# Nanobody variants against a fungal 5-hydroxyisourate hydrolase

The surface covered by the nanobody on this fungal 5-hydroxyisourate hydrolase consisted of several strands and their neighbouring loops, with a mixture of nonpolar, polar and charged side chains. All structures and binding outcomes described here were predicted by computation, and none was measured in an assay.

Target sequence: MAPAPPARSPITCHVLDSTSGKPAPEMRIRLDRLNTTGFVLQAQGITDKDGRCSTLLPPSTRLEVGIFKITFFTNEWWKNKGVLSFYPFIEIPFEVQSPDDHYHIPCLLSPFSYTTYRGS

Starting nanobody (VHH) sequence: EVQLVESGGGLVQPGGSLTLSCAASGFISNILMQAWYRQAPGKKRELVAGIYSDGRLEYMDSVKGRFTISRDNAKNSVYLQMNSLRAEDTAVYYCATFLDEDNRTSSVWGQGTLVTVSS

Structure prediction before any mutation:
């Protein structure tokens, strides 16, 4: 009997709007993987009401070793709120060295800065 | 279970000073940011000052040069030194801690302490 699929994608993210202290819902997210010609689209998603995107890749996906990049389309999100922001989007490259691990990429977002950290 | 408790609010004259304190009970791991927010009547809550896990500081423009955030990890405490207070600084001030917890950014908030600046 096959084990149940994981409840979440092997790559997940979460966005917090640090100016309000609340999640950032409805933000477009893009995942790319680097090959010999550049970054190639792997998946797209939108953050949910809790600011999470945990469905970028199918939960059963075994990651390939390599360099990935998650893109947060932050400026369009700020513009819908009438807020001026500095970054047109935020790209966070990271390396998958252990295909069986989970990779969580949180983004604490303000209009003129951001902070990221490898989450758990 | 972590709780945050603010103290140090009160009534103060314009130009005066107050120090707000935020004490945490319990252990906090994987802190991303510790911050002070404020909410004036009829206004949205806004970030006043933040200190990130790597030590970077963030201040709203109107408080730069007047307010200073600091922390004392040994005492599990975060402070906001408020100088040159103005009537516009009147608000309920909230301490918040943001942390990485099981595939999410979680937050813990205090109940708030009132600062009133009036002549």
């Amino acid at each position: 009997m096959a084990p149940a699929p994981p409840a979440r994608s092997p790559i997940t993210c979460h966005v917090l709007d640090s100016t309000s202290g609340k999640p950032a819902p409805e933000m477009r997210i893009r995942l790319d993987r680097l090959n010999t010609t550049g970054f190639v689209l792997q998946a797209q998603g939108i953050t949910d009401k809790d600011g999470r995107c945990s469905t970028l890749l199918p939960p059963s996906t075994r990651l390939e070793v390599g360099i990935f990049k998650i893109t947060f389309f932050t400026n369009e999100w700020w513009k819908n709120k009438g807020v001026l922001s500095f970054y047109p989007f935020i790209e966070i490259p990271f390396e998958v060295q252990s295909p069986d691990d989970h990779y969580h990429i949180p983004c604490l977002l303000s209009p003129f800065s951001y902070t990221t950290y490898r989450g758990s | 279970e972590v709780q945050l408790v603010e103290s140090g609010g009160g009534l103060v004259q314009p130009g005066g000073s107050l120090t707000l304190s935020c004490a945490a009970s319990g252990f906090i791991s994987n802190i991303l940011m510790q911050a002070w927010y404020r909410q004036a009547p009829g206004k949205k809550r806004e970030l006043v000052a933040g200190i990130y896990s790597d030590g970077r500081l963030e201040y709203m423009d109107s408080v730069k040069g007047r307010f200073t955030i600091s922390r004392d990890n040994a005492k599990n405490s975060v402070y906001l030194q408020m100088n040159s207070l103005r009537a516009e600084d009147t608000a309920v001030y909230y301490c918040a801690t943001f942390l990485d917890e099981d595939n999410r950014t979680s937050s813990v908030w205090g109940q708030g302490t009132l600062v009133t600046v009036s002549s």

Residues were numbered sequentially along each chain, not by an antibody scheme. Each round tested an edit against the baseline, the best design up to that point.

## 1. R104D

R104D, in the binder's third antigen-binding loop (CDR3), greatly improved predicted binding and became the baseline. The starting design could not be placed reliably on the target. The new Asp104 formed a salt bridge with target Arg52, hydrogen-bonded to and rested against target His14 and His104, and made a backbone hydrogen bond with target Tyr117. A short, acidic side chain probably suited this basic site, where arginine would have faced a like charge.

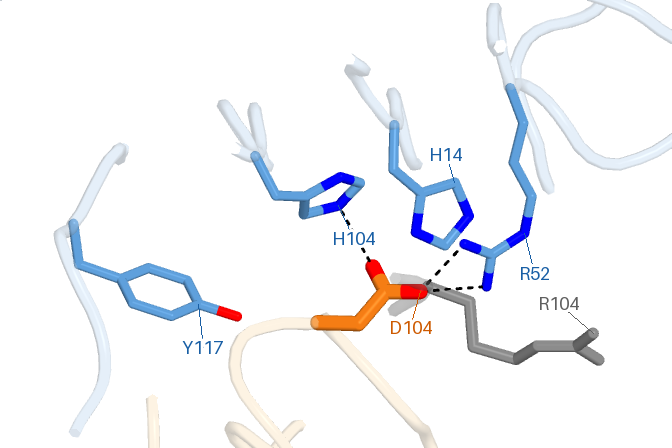
R104D is shown with the old side chain in gray, the new one in orange, and target His14, Arg52, His104 and Tyr117 in blue. Dashes in these pictures mark polar contacts in a single prediction; the discussion ignores those that don't recur across predictions.

## 2. F98L

With F98L in CDR3, predicted binding was essentially unchanged, and the baseline stood. Binder Phe98 had lain against target Leu16, Gly21 and Leu108, whereas the smaller leucine kept only Gly21. The pose shifted, bringing binder Tyr52 against target Leu108 and Thr115, which may have offset the loss.

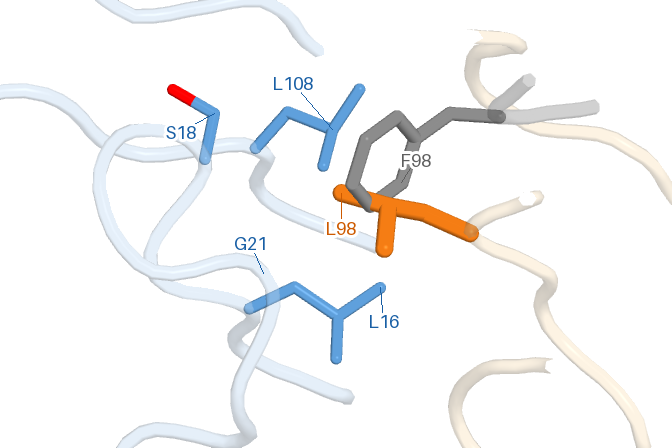
F98L is shown with target Leu16, Ser18, Gly21 and Leu108.

## 3. D104N

D104N reduced predicted binding and was dropped. The binder's asparagine hydrogen-bonded to target Arg52 but lacked the salt bridge and the contacts with target His14, His104 and Tyr117. Because asparagine is close to aspartate in size, the result pointed to a role for the negative charge.

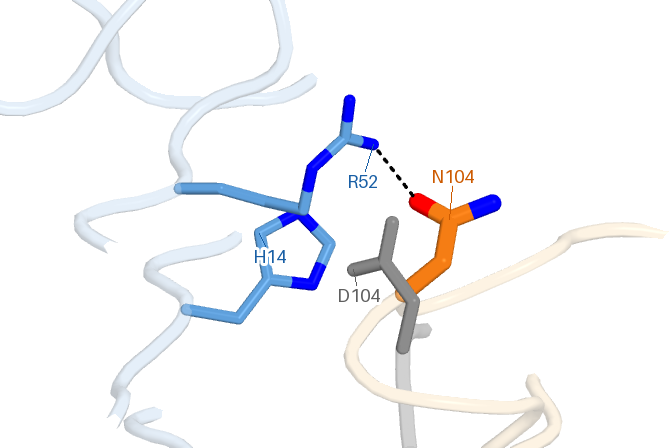
D104N appears beside target His14 and Arg52, with the old binder laid onto the new pose.

## 4. D104E

Computed binding went down with D104E, so the binder kept Asp104. Glutamate preserved the salt bridge with target Arg52 but lost target His14, His104 and Tyr117. Charge alone seemed insufficient, with the longer side chain probably fitting less well beside the histidines.

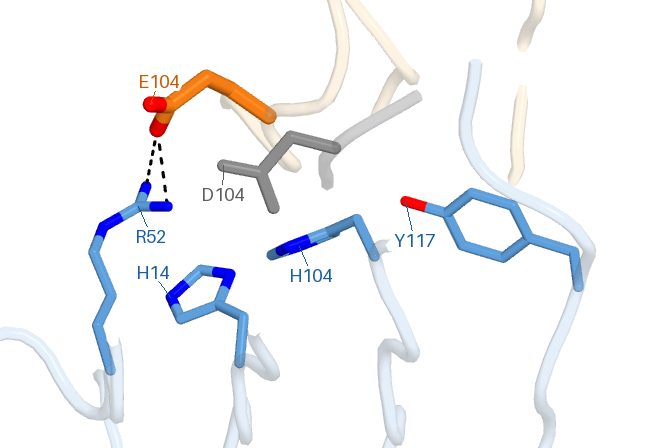
D104E is drawn among target His14, Arg52, His104 and Tyr117.

## 5. N103L

The CDR3 edit N103L was expected to reduce affinity and was not kept. Binder Asn103 had rested on target Gly119 and hydrogen-bonded to its backbone. Leucine, whose side chain cannot make that bond, only grazed target His102, His104 and Gly119. The neighbouring binder Asp104 also lost its packing against the target histidines, suggesting that the disturbance spread along the loop.

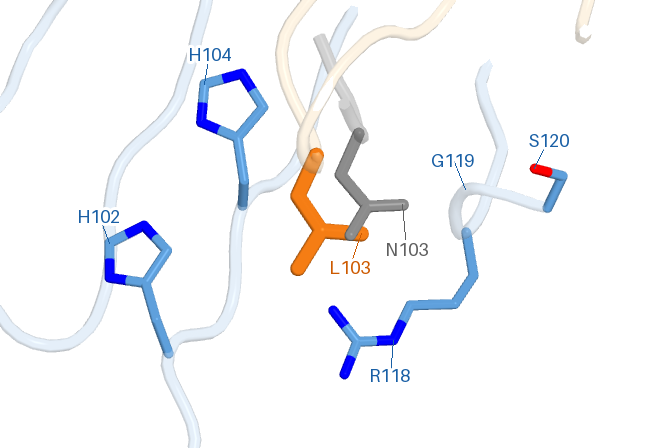
N103L is shown near target His102, His104, Arg118, Gly119 and Ser120.

## 6. R56I

R56I, in CDR2, made the nanobody far less likely to bind, by the model, and was discarded. Binder Arg56 had hydrogen-bonded to target Thr115, while the variant had no dependable placement. Isoleucine cannot supply that bond, although this alone did not clearly explain so large a fall.

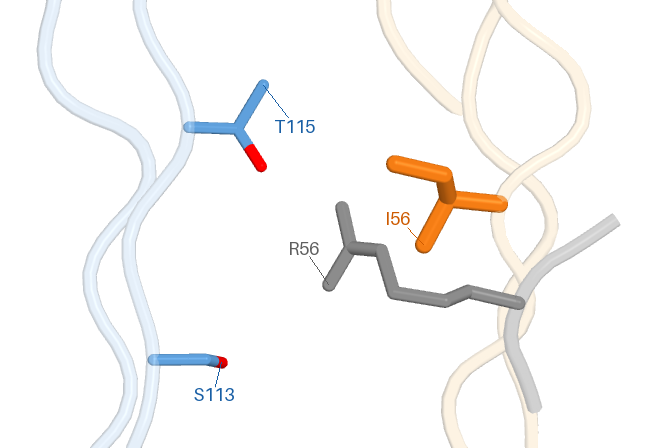
R56I is shown beside target Ser113 and Thr115.

## 7. Y52H

Y52H, also in CDR2, left computed binding about level, and tyrosine was retained. Binder Tyr52 had only brushed target Leu108, Ser113 and Thr115, whereas histidine settled against Thr115 and hydrogen-bonded to target Tyr117. These gains may have been cancelled by losses elsewhere, including the hydrogen bonds from binder Asn103 to target Gly119 and from binder Asp104 to target His14.

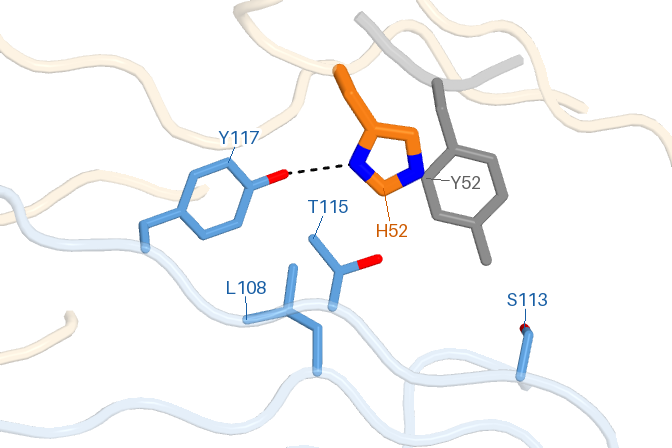
Y52H is drawn with target Leu108, Ser113, Thr115 and Tyr117.

## 8. D100A

After D100A in CDR3, predicted binding was about the same, and the baseline stayed. Alanine lay against target Tyr117 as aspartate had, although binder Asn103 and Asp104 gave up some contacts. The carboxylate at binder position 100 therefore appeared dispensable.

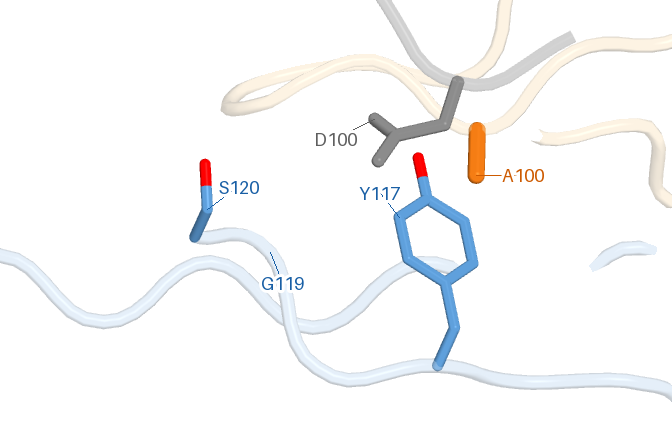
D100A is shown with target Tyr117, Gly119 and Ser120.

## 9. D100V

Computed binding went up with D100V, which joined R104D in the baseline. Valine met the same target residue as aspartate, Tyr117, but its branched, nonpolar side chain may have suited the ring better than either aspartate or alanine.

Other contacts rearranged, leaving the source of the gain uncertain. Binder Tyr52 came against target Thr115, and binder Asn103 exchanged its bond to target Gly119 for contacts that included target Arg8 and His102. Binder Asp104 lost its histidine contacts but kept its salt bridge.

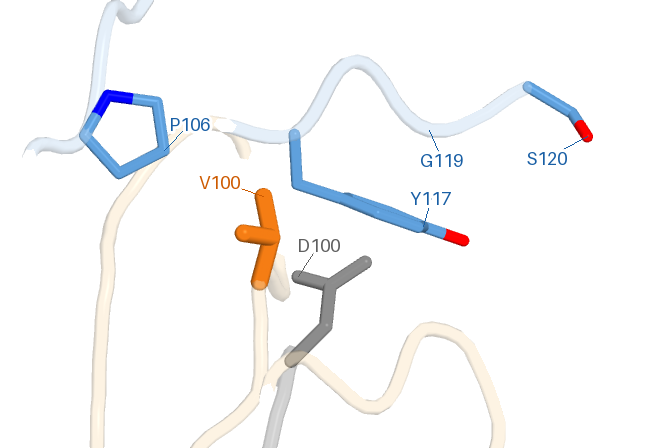
D100V is shown with target Pro106, Tyr117, Gly119 and Ser120.

## 10. D104I

D104I sharply reduced predicted binding relative to the new baseline and was rejected. Binder Asp104 had paired with target Arg52, and with isoleucine the model found no convincing pose. A nonpolar side chain was presumably a poor neighbour for that charged group.

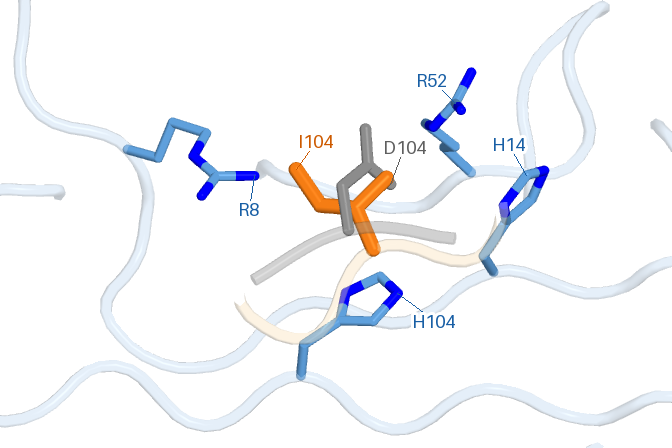
The D104I variant is laid onto the earlier design's pose beside target Arg8, His14, Arg52 and His104.

## 11. D104A

D104A was expected to reduce affinity greatly, and the baseline held. Alanine removed the carboxylate that had bridged to target Arg52, and the binder's position again became uncertain. Since a small side chain also fared badly, the missing polar interaction was a likelier explanation than crowding.

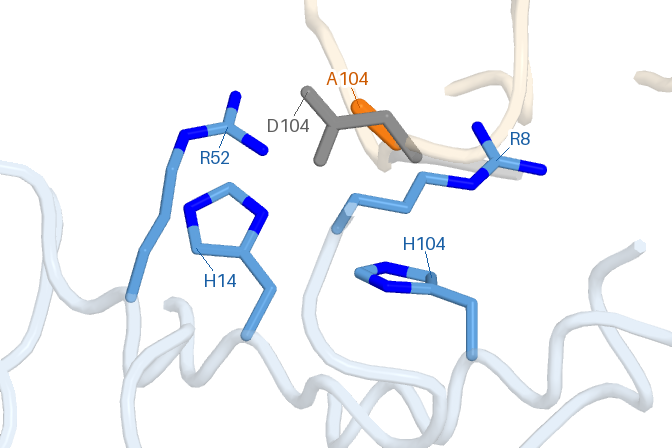
D104A is drawn among target Arg8, His14, Arg52 and His104.

## 12. N103D

N103D made no appreciable difference to predicted binding and was not adopted. Like asparagine, the binder's aspartate made backbone hydrogen bonds with target Arg8 and His104 and sat against target His102. It added a salt bridge with target Arg8, whose benefit may have been offset by the cost of drawing charged groups out of water.

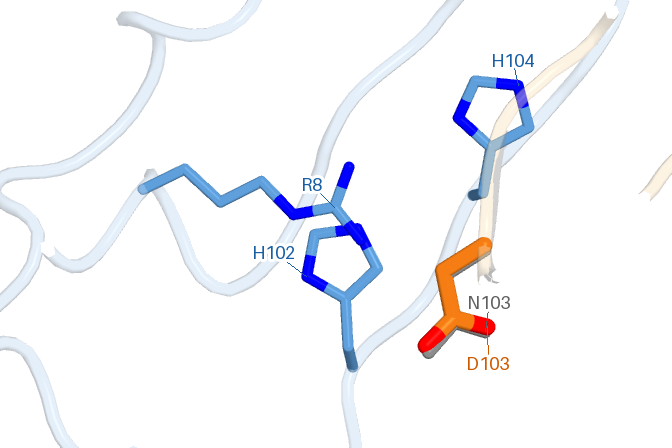
N103D is shown beside target Arg8, His102 and His104.

## 13. T105D

With T105D in CDR3, computed binding went down steeply, and the edit was dropped. Binder Thr105 had made backbone hydrogen bonds with target His14, Arg52 and His104, leaned on His14 and further hydrogen-bonded to His104. Aspartate held no lasting contact, and binder Asn103 also lost its partners. An extra negative charge next to binder Asp104 may have unsettled the loop.

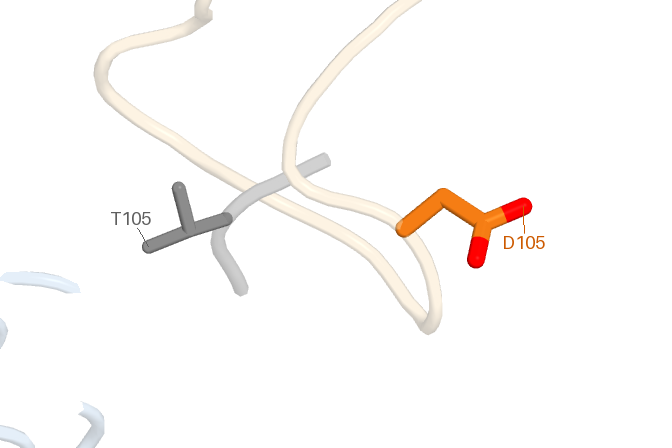
T105D is shown with the old binder laid onto the new pose and no target residue close enough to draw.

## 14. L32W

By the model, the CDR1 edit L32W left the nanobody much less likely to bind, so leucine stayed. Binder Leu32 had nestled against target Pro106 and Tyr117, but the tryptophan variant could not be positioned with confidence. Its large ring system was probably too bulky for the space.

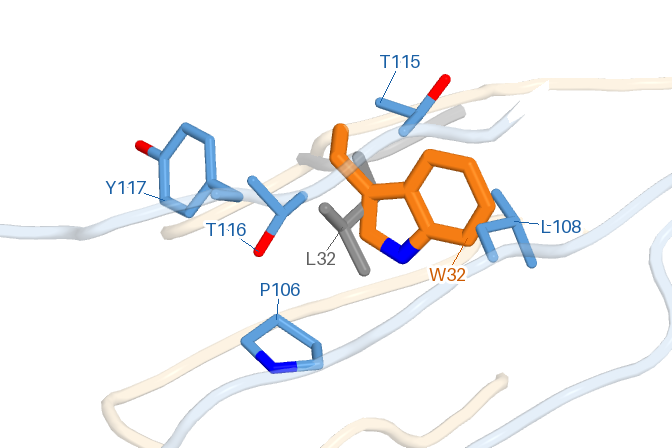
The L32W variant is laid onto the earlier design's pose near target Pro106, Leu108, Thr115, Thr116 and Tyr117.

## 15. D104S

Predicted binding was greatly reduced by D104S, which was set aside. The binder's serine still reached target Arg52, but through a hydrogen bond in place of the salt bridge. As with asparagine, a neutral polar group seemed an inadequate substitute for the charge.

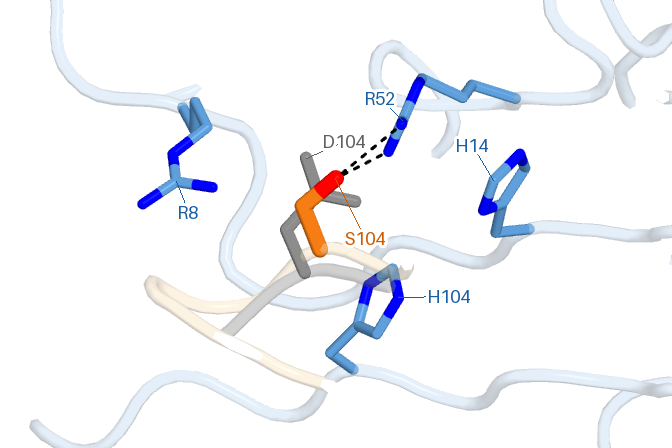
D104S is shown with target Arg8, His14, Arg52 and His104.

## 16. T105I

T105I was expected to enhance affinity and was carried into the baseline. Where threonine had made mostly polar contacts with target His14, Arg52 and His104, isoleucine lay against target Leu16, Pro106, Cys107 and Leu108. Covering this nonpolar strand surface plausibly accounted for the gain.

Elsewhere, binder Leu32 reached target Thr115, binder Asn103 moved from target Arg8 to Arg118 and Gly119, and binder Asp104 regained its histidine contacts. Binder Tyr52 and Arg56 both released target Thr115, so the Arg56 hydrogen bond appeared unnecessary in this arrangement.

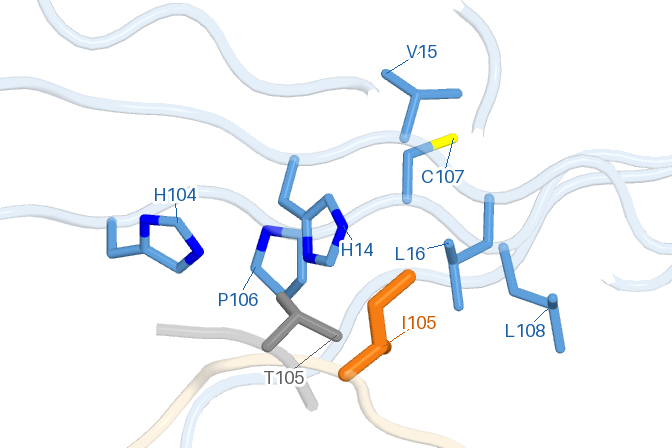
T105I is drawn among target His14, Val15, Leu16, His104, Pro106, Cys107 and Leu108.

## 17. L32N

L32N sent computed binding far down and was not retained. Binder Leu32 had fitted against target Leu108 and Thr115, which asparagine only skimmed, and binder Asn103 lost its contact with target Arg118. Together with the tryptophan result, this suggested that the position needed both nonpolar character and moderate size.

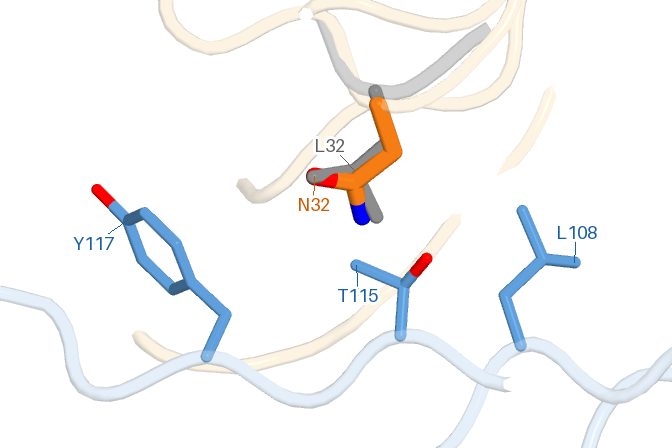
L32N is shown beside target Leu108, Thr115 and Tyr117.

## The best design and what the predictions favored

The best design overall came from round 16 and carried R104D, D100V and T105I. Its predicted binding was far better than that of the start, and its interface was modelled with confidence.

Final sequence: EVQLVESGGGLVQPGGSLTLSCAASGFISNILMQAWYRQAPGKKRELVAGIYSDGRLEYMDSVKGRFTISRDNAKNSVYLQMNSLRAEDTAVYYCATFLVEDNDISSVWGQGTLVTVSS

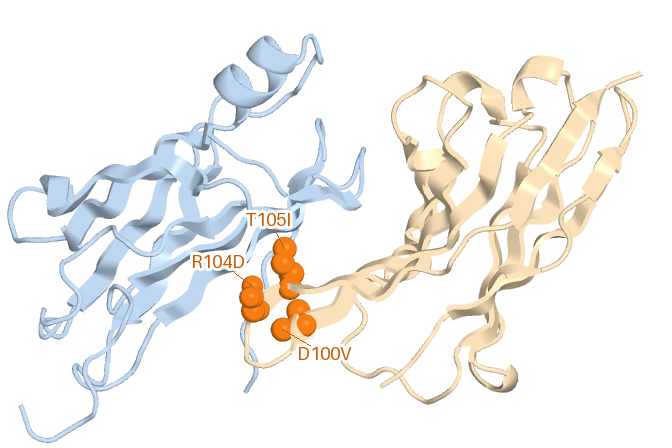
The final complex is shown with the target in pale blue, the binder in pale orange, and the side chains changed by R104D, D100V and T105I as orange spheres.

Several unchanged binder residues completed the interface. Asn30 hydrogen-bonded to target Tyr117, binder Tyr52 to target Ser110, and binder Phe98 covered target Leu16, Gly21 and Leu108. Framework residues Tyr37, Arg45, Leu47 and Trp109 engaged the target stretch from Ser18 to Gly21, partly through its backbone, although no edit tested their importance.

Above all, the predictions favored a CDR3 with a short acid next to a nonpolar side chain: Asp104 facing target Arg52, His14 and His104, and Ile105 covering the patch around target Leu16 and Pro106. They also favored valine at binder position 100 against target Tyr117, a medium-sized nonpolar residue such as leucine at position 32, and a small polar residue at position 103. Binder positions 52 and 98 tolerated histidine and leucine, respectively, without benefit. The changes to avoid in the binder, by the model, were neutralizing or lengthening Asp104, placing aspartate at 105, making position 32 bulky or polar, and replacing Asn103 or Arg56 with an aliphatic side chain.